Nanobody design against a bacterial DUF1330 domain-containing protein

A helical glutamine, wedged in sequence between an arginine and a proline, is the landmark of this site on a bacterial DUF1330 domain-containing protein. The starting nanobody gathers its CDR3 loop around that residue, while CDR1, CDR2 and part of the framework cover the helical surface nearby. All structures and binding effects described here are computed, and none is measured.

The target sequence is: MSAYIIADTHITNPQIYDEYKRQVAPLIAKFGGRFLVRGGHHELLEGSLPVQRLVVIEFPSMQVLKDWYHSPEYAPLLAMRQPAATDHLIAVEGC

The starting nanobody sequence is: EVQLVESGGGLVQAGGSLRLSCAASGFTFSRYVMTWYRQAPGKEREWVAAIFPNGNTLYADSVKGRFTISRDNSKNTVYLQMNSLKPEDTAVYYCNVVIRISPGEKYDYWGQGTQVTVSS

Computed backbone of the complex, before any changes:
Amino acid sequence: MSAYIIADTHITNPQIYDEYKRQVAPLIAKFGGRFLVRGGHHELLEGSLPVQRLVVIEFPSMQVLKDWYHSPEYAPLLAMRQPAATDHLIAVEGC
Amino acid sequence: EVQLVESGGGLVQAGGSLRLSCAASGFTFSRYVMTWYRQAPGKEREWVAAIFPNGNTLYADSVKGRFTISRDNSKNTVYLQMNSLKPEDTAVYYCNVVIRISPGEKYDYWGQGTQVTVSS
């Protein structure tokens, strides 16, 4: 059962964030993840959903998603992301 | 309790060099990205350089090749070596760290700044 990172990102330092984007992509791929949405254009169809930059990443399972997020390899990238953006991240199981 | 104290600023002629220091306390220094910013009179604060826990560095284009950021984890200190200084480098230089308190919560901490003045 696939699992998903859904993130809303408010970039505060674009130079650091661009480096984070470059480094995190191959690590996500190594864990079998793939980007489904990476800052694509979004439009509000109904209601209110105040998001700025959306990211959706698919992983083969919730366990693999959690293995990536807690990996020693991700820890320094997480440290890079902290000064570069204010994020809201959730992990969600698929159907 | 988080404190950042910059030092090493001063007046220097164009083409000269200065080394800035930022002494840090109140957090586990080795775990965090340390960053230098600067603010010239009448301008917005701009990012200068960053150094990551693994030692990797990034620089703004305006300082690349002239400035070097480094850290000494045993002294909880980050440095900015500034070479080939130009009048446009004149600014107050600030040390910064962003500390994550909990998932989704973080705070920016700033030092008081140190003045760098580059005369022509």

Residues are numbered sequentially along each chain, without an antibody numbering scheme. Every swap is made in the nanobody, and each candidate is built from and compared with the baseline, the best design so far.

The first candidate carries F52H in CDR2, where the phenylalanine rests against target I16 and M80. Is the prediction a gain, a loss or no change in binding? A loss, so the starting design remains the baseline. The candidate has no reliable bound pose. Histidine is smaller and more polar than phenylalanine, and probably makes a poorer partner for these greasy side chains.

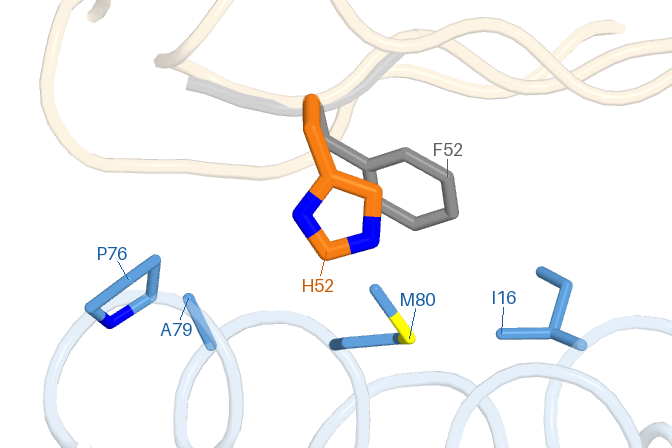
F52H is laid onto the earlier design's pose, with the old side chain in gray, the new one in orange and target I16, P76, A79 and M80 in blue. Each close-up shows one of several predicted models, with close polar atoms joined by dashes; the description keeps to bonds found in a majority of the models.

K106W replaces a CDR3 lysine that hydrogen-bonds to the backbone of target Q82 and A85 and lies against Q82 and T86. Is this candidate predicted to bind less well than the baseline? Yes, less well, and the lysine stays. No dependable pose emerges. A rigid indole is unlikely to reproduce the backbone hydrogen bonds made by an amine on a long, flexible arm.

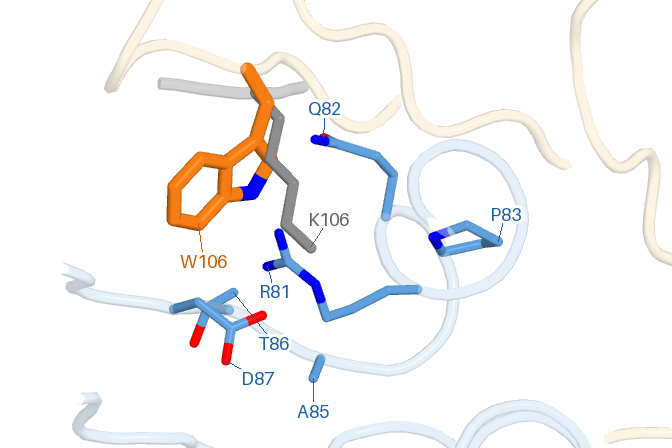
K106W is shown beside target Q82, A85, T86 and their neighbours.

L58S changes a CDR2 leucine that touches target I16 and E19. Does the candidate gain or lose predicted affinity? It loses affinity and is set aside. Its placement on the target is uncertain, but a short, polar serine presumably cannot cover the isoleucine and the carbon stem of the glutamate as leucine does.

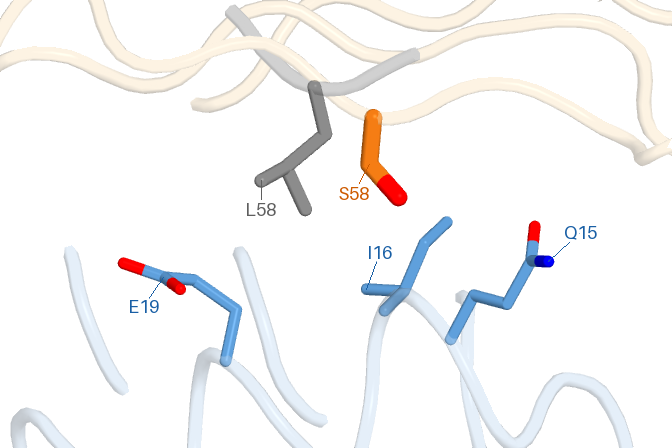
L58S is shown with target Q15, I16 and E19.

The next candidate combines R31V, F52L and E105K. Nanobody R31 in CDR1 grazes target A79, F52 meets target I16 and M80, and E105 in CDR3 has no lasting contact. How is the computed favourability of binding affected? It goes up, and all three swaps enter the baseline. V31 still only brushes target A79, K105 makes no steady contact, and L52 sits against target E19 and M80. Leucine may fit this patch better, but this comparison cannot assign credit among the swaps.

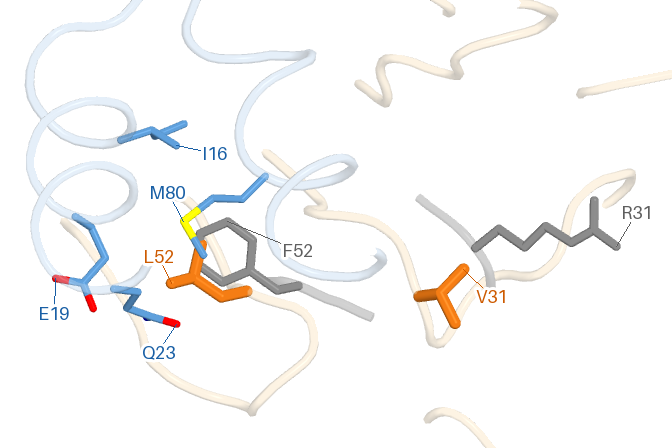
F52L and R31V are shown with target I16, E19, Q23 and M80.

V33L enlarges a CDR1 valine seated on target M80 and P83. Is the modelled effect on affinity enhancing, neutral or detrimental? Detrimental, so valine is kept. Leucine reaches the same target residues, but nanobody V98 loses its contact with target Q82. The extra bulk may nudge the neighbouring CDR3 out of its close fit.

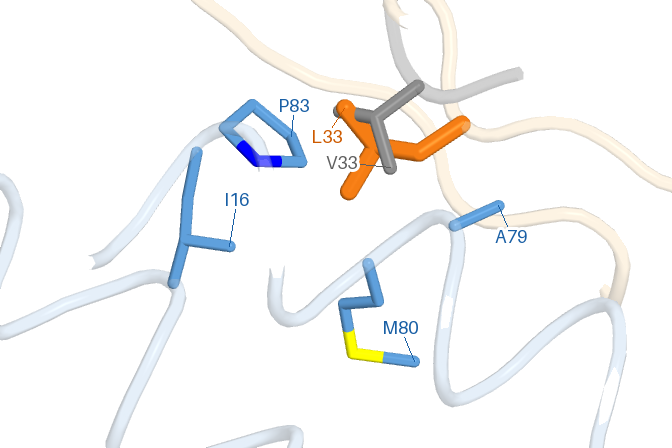
V33L is shown with target I16, A79, M80 and P83.

F29V, L52F and K105E come together. Nanobody F29 in CDR1 and K105 have no persistent partner on the target, while L52 touches target E19 and M80. In which direction does predicted affinity move? It stays about where it is, and the baseline is unchanged. F52 meets target I16 as well as E19 and M80. Elsewhere, nanobody Y37 gains a hydrogen bond to target N13, and nanobody L58 reaches target Q15. Added contacts need not bring a net benefit, and opposing effects may be cancelling here.

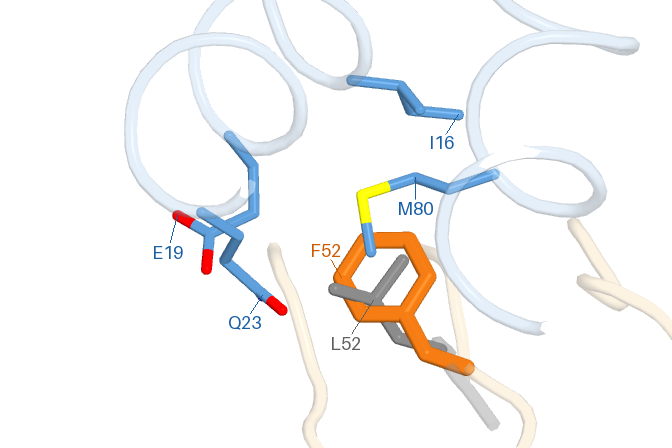
L52F is shown with target I16, E19, Q23 and M80.

V98H alters a CDR3 valine that nestles against target Q82 and P83. Should we expect a gain, a loss or no change? A large predicted loss, and the swap is dropped. The candidate cannot be placed with confidence. A polar ring is probably hard to accommodate where a compact hydrocarbon side chain meets the proline.

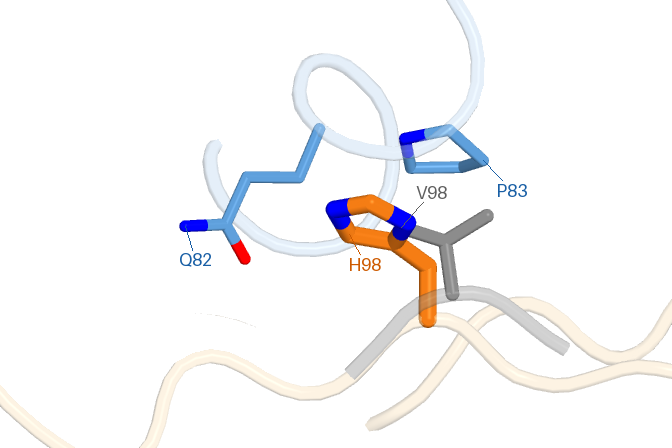
V98H is shown with target Q82 and P83.

L58F puts an aromatic ring in place of the leucine lying on target I16 and E19. Is this candidate expected to bind less well than the baseline? Yes, far less well, so leucine remains. There is no trustworthy pose to inspect. Since serine also loses here, the position seems to need a particular size and shape as well as a nonpolar surface.

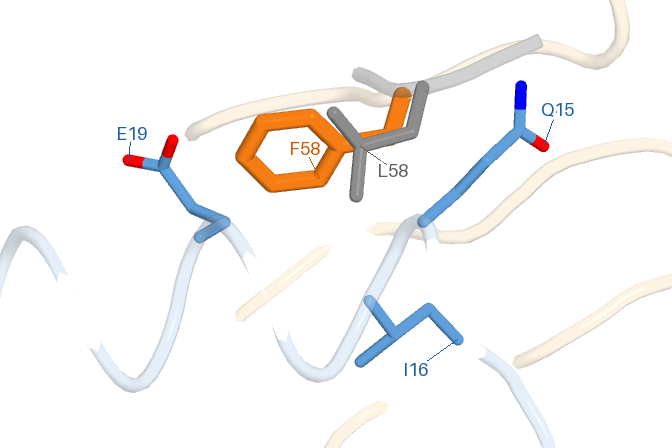
L58F is shown with target Q15, I16 and E19.

L52F now comes alone, replacing the leucine that contacts target E19 and M80. Is affinity gained or lost in the prediction? It is lost, and L52 stays. Phenylalanine keeps those contacts and adds target I16, so the contacts do not explain the result. With the swap isolated, leucine is the preferred residue in this background, perhaps for its shape. The earlier tie suggests that F29V, K105E or both offset the cost of the ring.

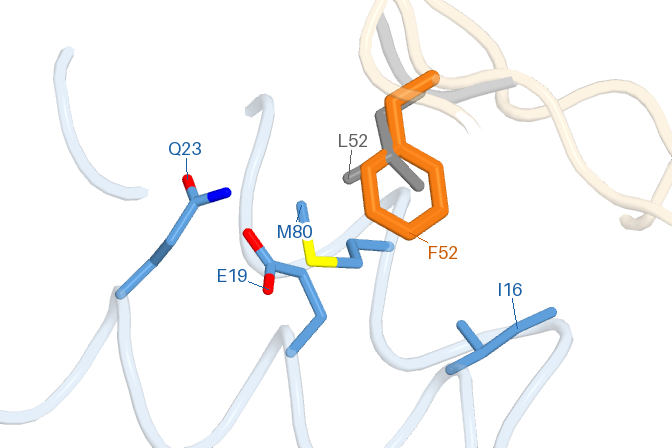
The single swap L52F is shown with target I16, E19, Q23 and M80.

R100T shortens a CDR3 arginine that, in the current baseline, hydrogen-bonds to target Y69 and lies along L78 and Q82. What happens to the computed favourability of binding? It falls sharply, and arginine is retained. No convincing bound arrangement is found. Threonine can form hydrogen bonds, but is probably too short to reach the tyrosine or to cover the surface along the way.

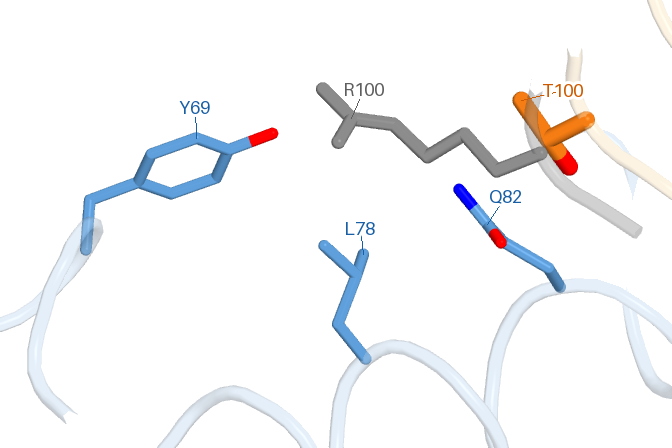
R100T is shown with target Y69, L78 and Q82.

L58A trims the leucine on target I16 and E19 to a methyl side chain. Would you class the predicted effect on affinity as enhancing, neutral or detrimental? Strongly detrimental, so the baseline stands. The pose is again uncertain. Alanine is nonpolar but likely leaves the patch uncovered, which fits with serine being too small and phenylalanine too bulky or too flat.

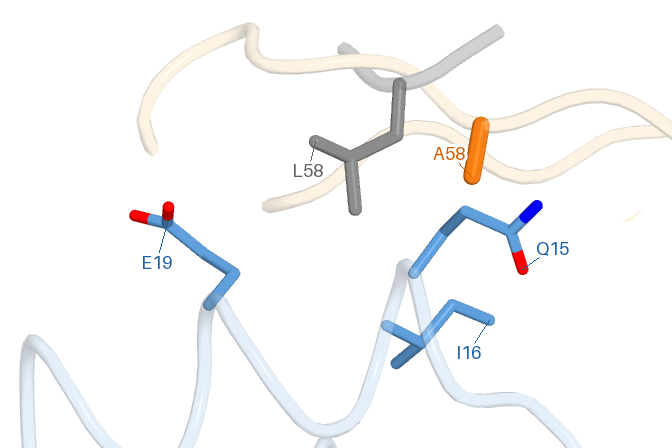
L58A is shown with target Q15, I16 and E19.

Another candidate joins V33R, Y59K and R100L. Nanobody V33 sits on target M80 and P83, Y59 in CDR2 skims target Q15, and R100 hydrogen-bonds to target Y69 while touching L78 and Q82. Which way does modelled affinity move? Steeply downward, and none of the swaps is kept. No pose is reliable. Placing a charge on a nonpolar patch and removing the hydrogen bond are both plausible causes, but the three swaps cannot be separated.

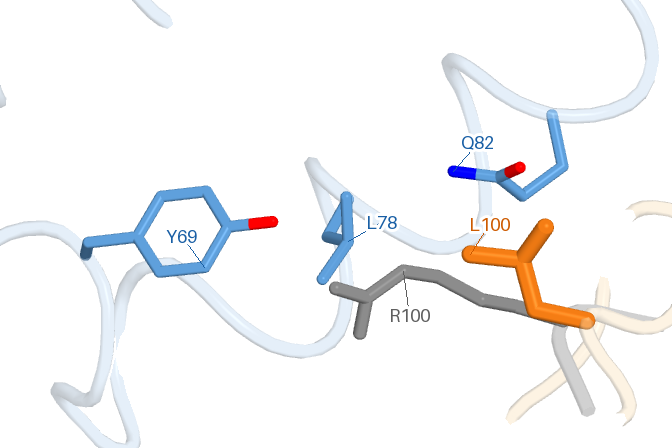
R100L is shown with target Y69, L78 and Q82, with the candidate laid onto the earlier design's pose.

V98R brings a long, charged side chain to the valine position beside target Q82 and P83. Gain, loss or no change in predicted binding? A large loss, leaving valine in place. The new contacts cannot be established. Arginine and histidine are both larger and more polar than valine, so their shared outcome suggests a snug spot that suits a small hydrophobic residue.

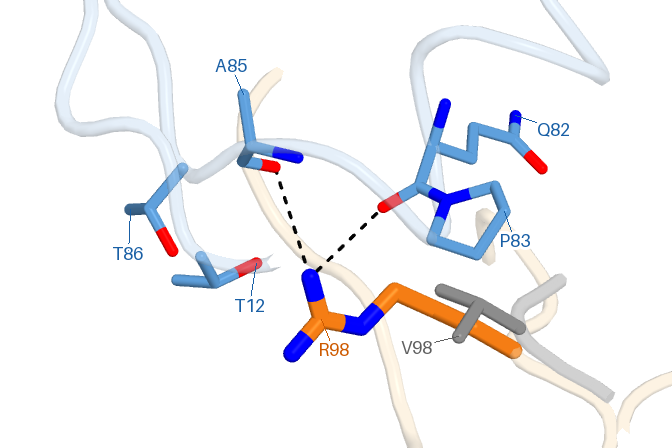
V98R is shown with target T12, Q82, P83, A85 and T86.

P53V exchanges a CDR2 proline that leans on target P76. Is this candidate predicted to bind less well than the baseline? No, it is predicted to bind better, and it becomes the baseline. Valine touches the same target proline, so no new partner accounts for the gain. Its branched side chain may fit more closely, or removing the proline ring may let the loop settle more comfortably.

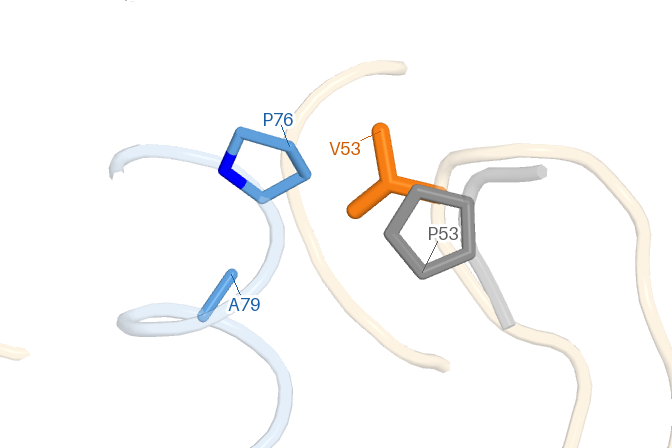
P53V is shown with target P76 and A79.

F29I changes a CDR1 phenylalanine that has no stable contact with the target. How does the computed favourability of binding respond? It rises, and the swap is carried forward. Isoleucine makes no steady contact either, so the interface offers no direct explanation. An effect on the shape or internal packing of CDR1 is one possibility.

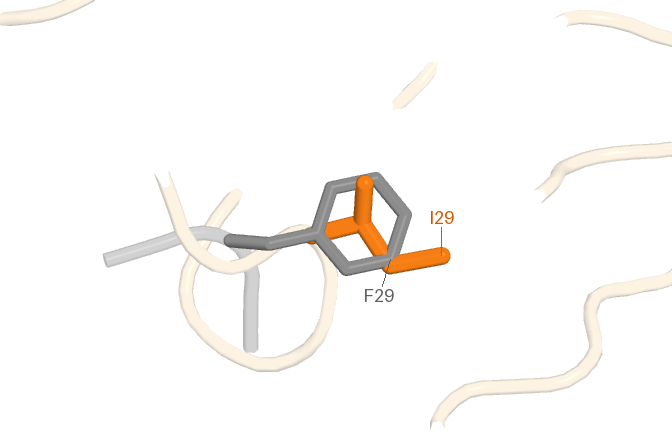
F29I is shown with no target residue close enough to be drawn.

L52G removes the side chain of a leucine that now rests on target M80. Is the expected effect on affinity enhancing, neutral or detrimental? Detrimental, and leucine is kept. Glycine has no consistent contact with the target, although nanobody V33 picks up target A79. Lost cover over the methionine, perhaps with a looser loop, probably outweighs that addition.

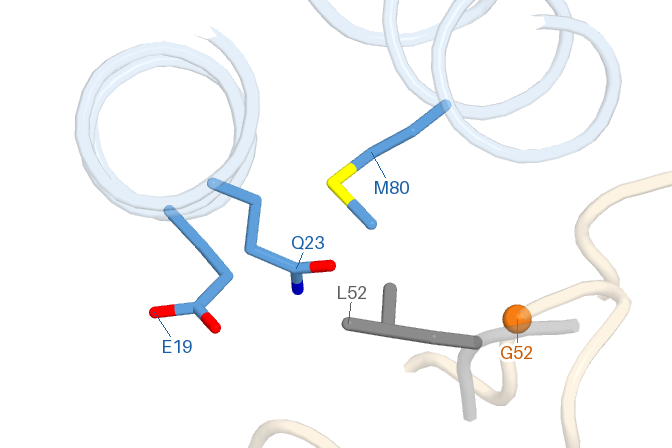
L52G is shown with target E19, Q23 and M80.

V33L, V53P and T57I are tried together. Nanobody V33 contacts target M80 and P83, V53 contacts target P76, and T57 in CDR2 has no regular partner. In which direction does predicted affinity go? Far downward, so the baseline holds. The candidate has no well-defined pose. Leucine at 33 and proline at 53 each trail valine in earlier single comparisons, so their costs may combine, while the part played by T57I is unknown.

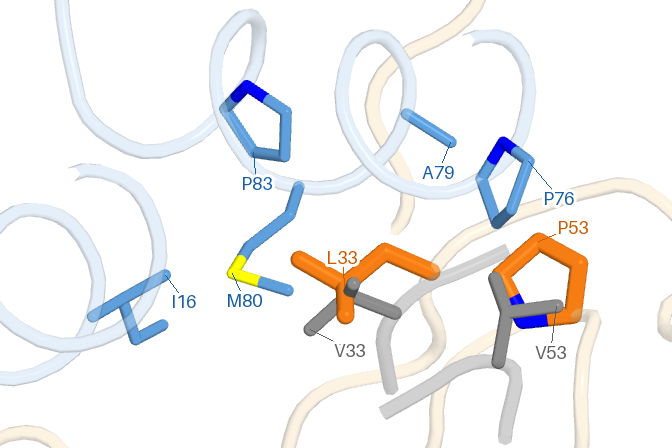
V33L and V53P are shown with target I16, P76, A79, M80 and P83.

R100D reverses the charge of the arginine that hydrogen-bonds to target Y69 and lies against Q82. Does the computation give a gain, a loss or no change in binding? A large loss, and the swap is discarded. Aspartate only grazes target Q82, and the bond to Y69 is gone. Because neutral threonine also fares badly, lost reach or lost positive charge is a likelier shared cause than the negative charge itself.

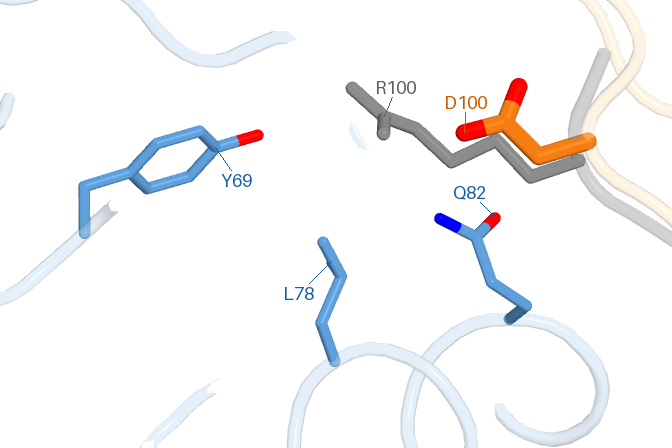
R100D is shown with target Y69, L78 and Q82.

The best design overall is the baseline reached with F29I, which also carries R31V, F52L, P53V and E105K. It is predicted to bind far better than the starting nanobody, with moderate confidence in the modelled interface.

Its sequence is: EVQLVESGGGLVQAGGSLRLSCAASGFTISVYVMTWYRQAPGKEREWVAAILVNGNTLYADSVKGRFTISRDNSKNTVYLQMNSLKPEDTAVYYCNVVIRISPGKKYDYWGQGTQVTVSS

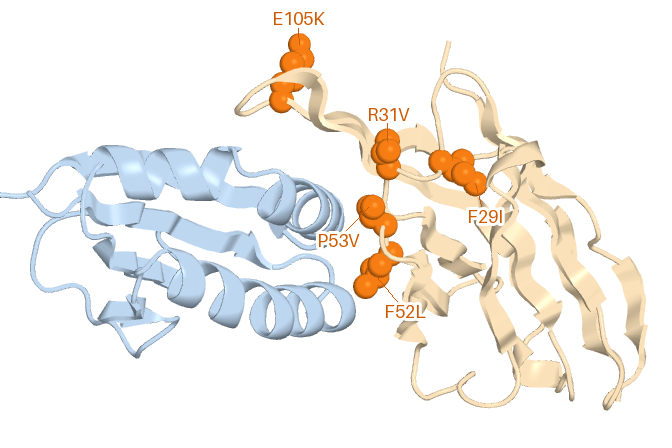
The whole final complex is shown with the target in pale blue, the nanobody in pale orange and the side chains that differ from the start as orange spheres.

Against this target, the predictions favour closely fitted aliphatic side chains alongside long hydrogen-bond donors. Nanobody V33 and V98 supply compact surfaces around target M80, Q82 and P83. In CDR2, the preferred residues are leucine at 52 on target M80, valine at 53 on target P76, and leucine at 58 on target I16 and E19. In CDR3, R100 reaches target Y69, and K106 reaches the backbone of target Q82 and A85. Nanobody W47 and A50 also cover target I16, though no swap tests them. Isoleucine at nanobody position 29 is favoured without a steady contact, while the separate worth of V31 and K105 is unresolved.

The predictions argue against enlarging nanobody V33, putting bulky polar residues at 98, shortening R100 or exchanging K106 for tryptophan. At 52 and 58, they favour keeping leucine and avoiding both aromatic rings and very small side chains.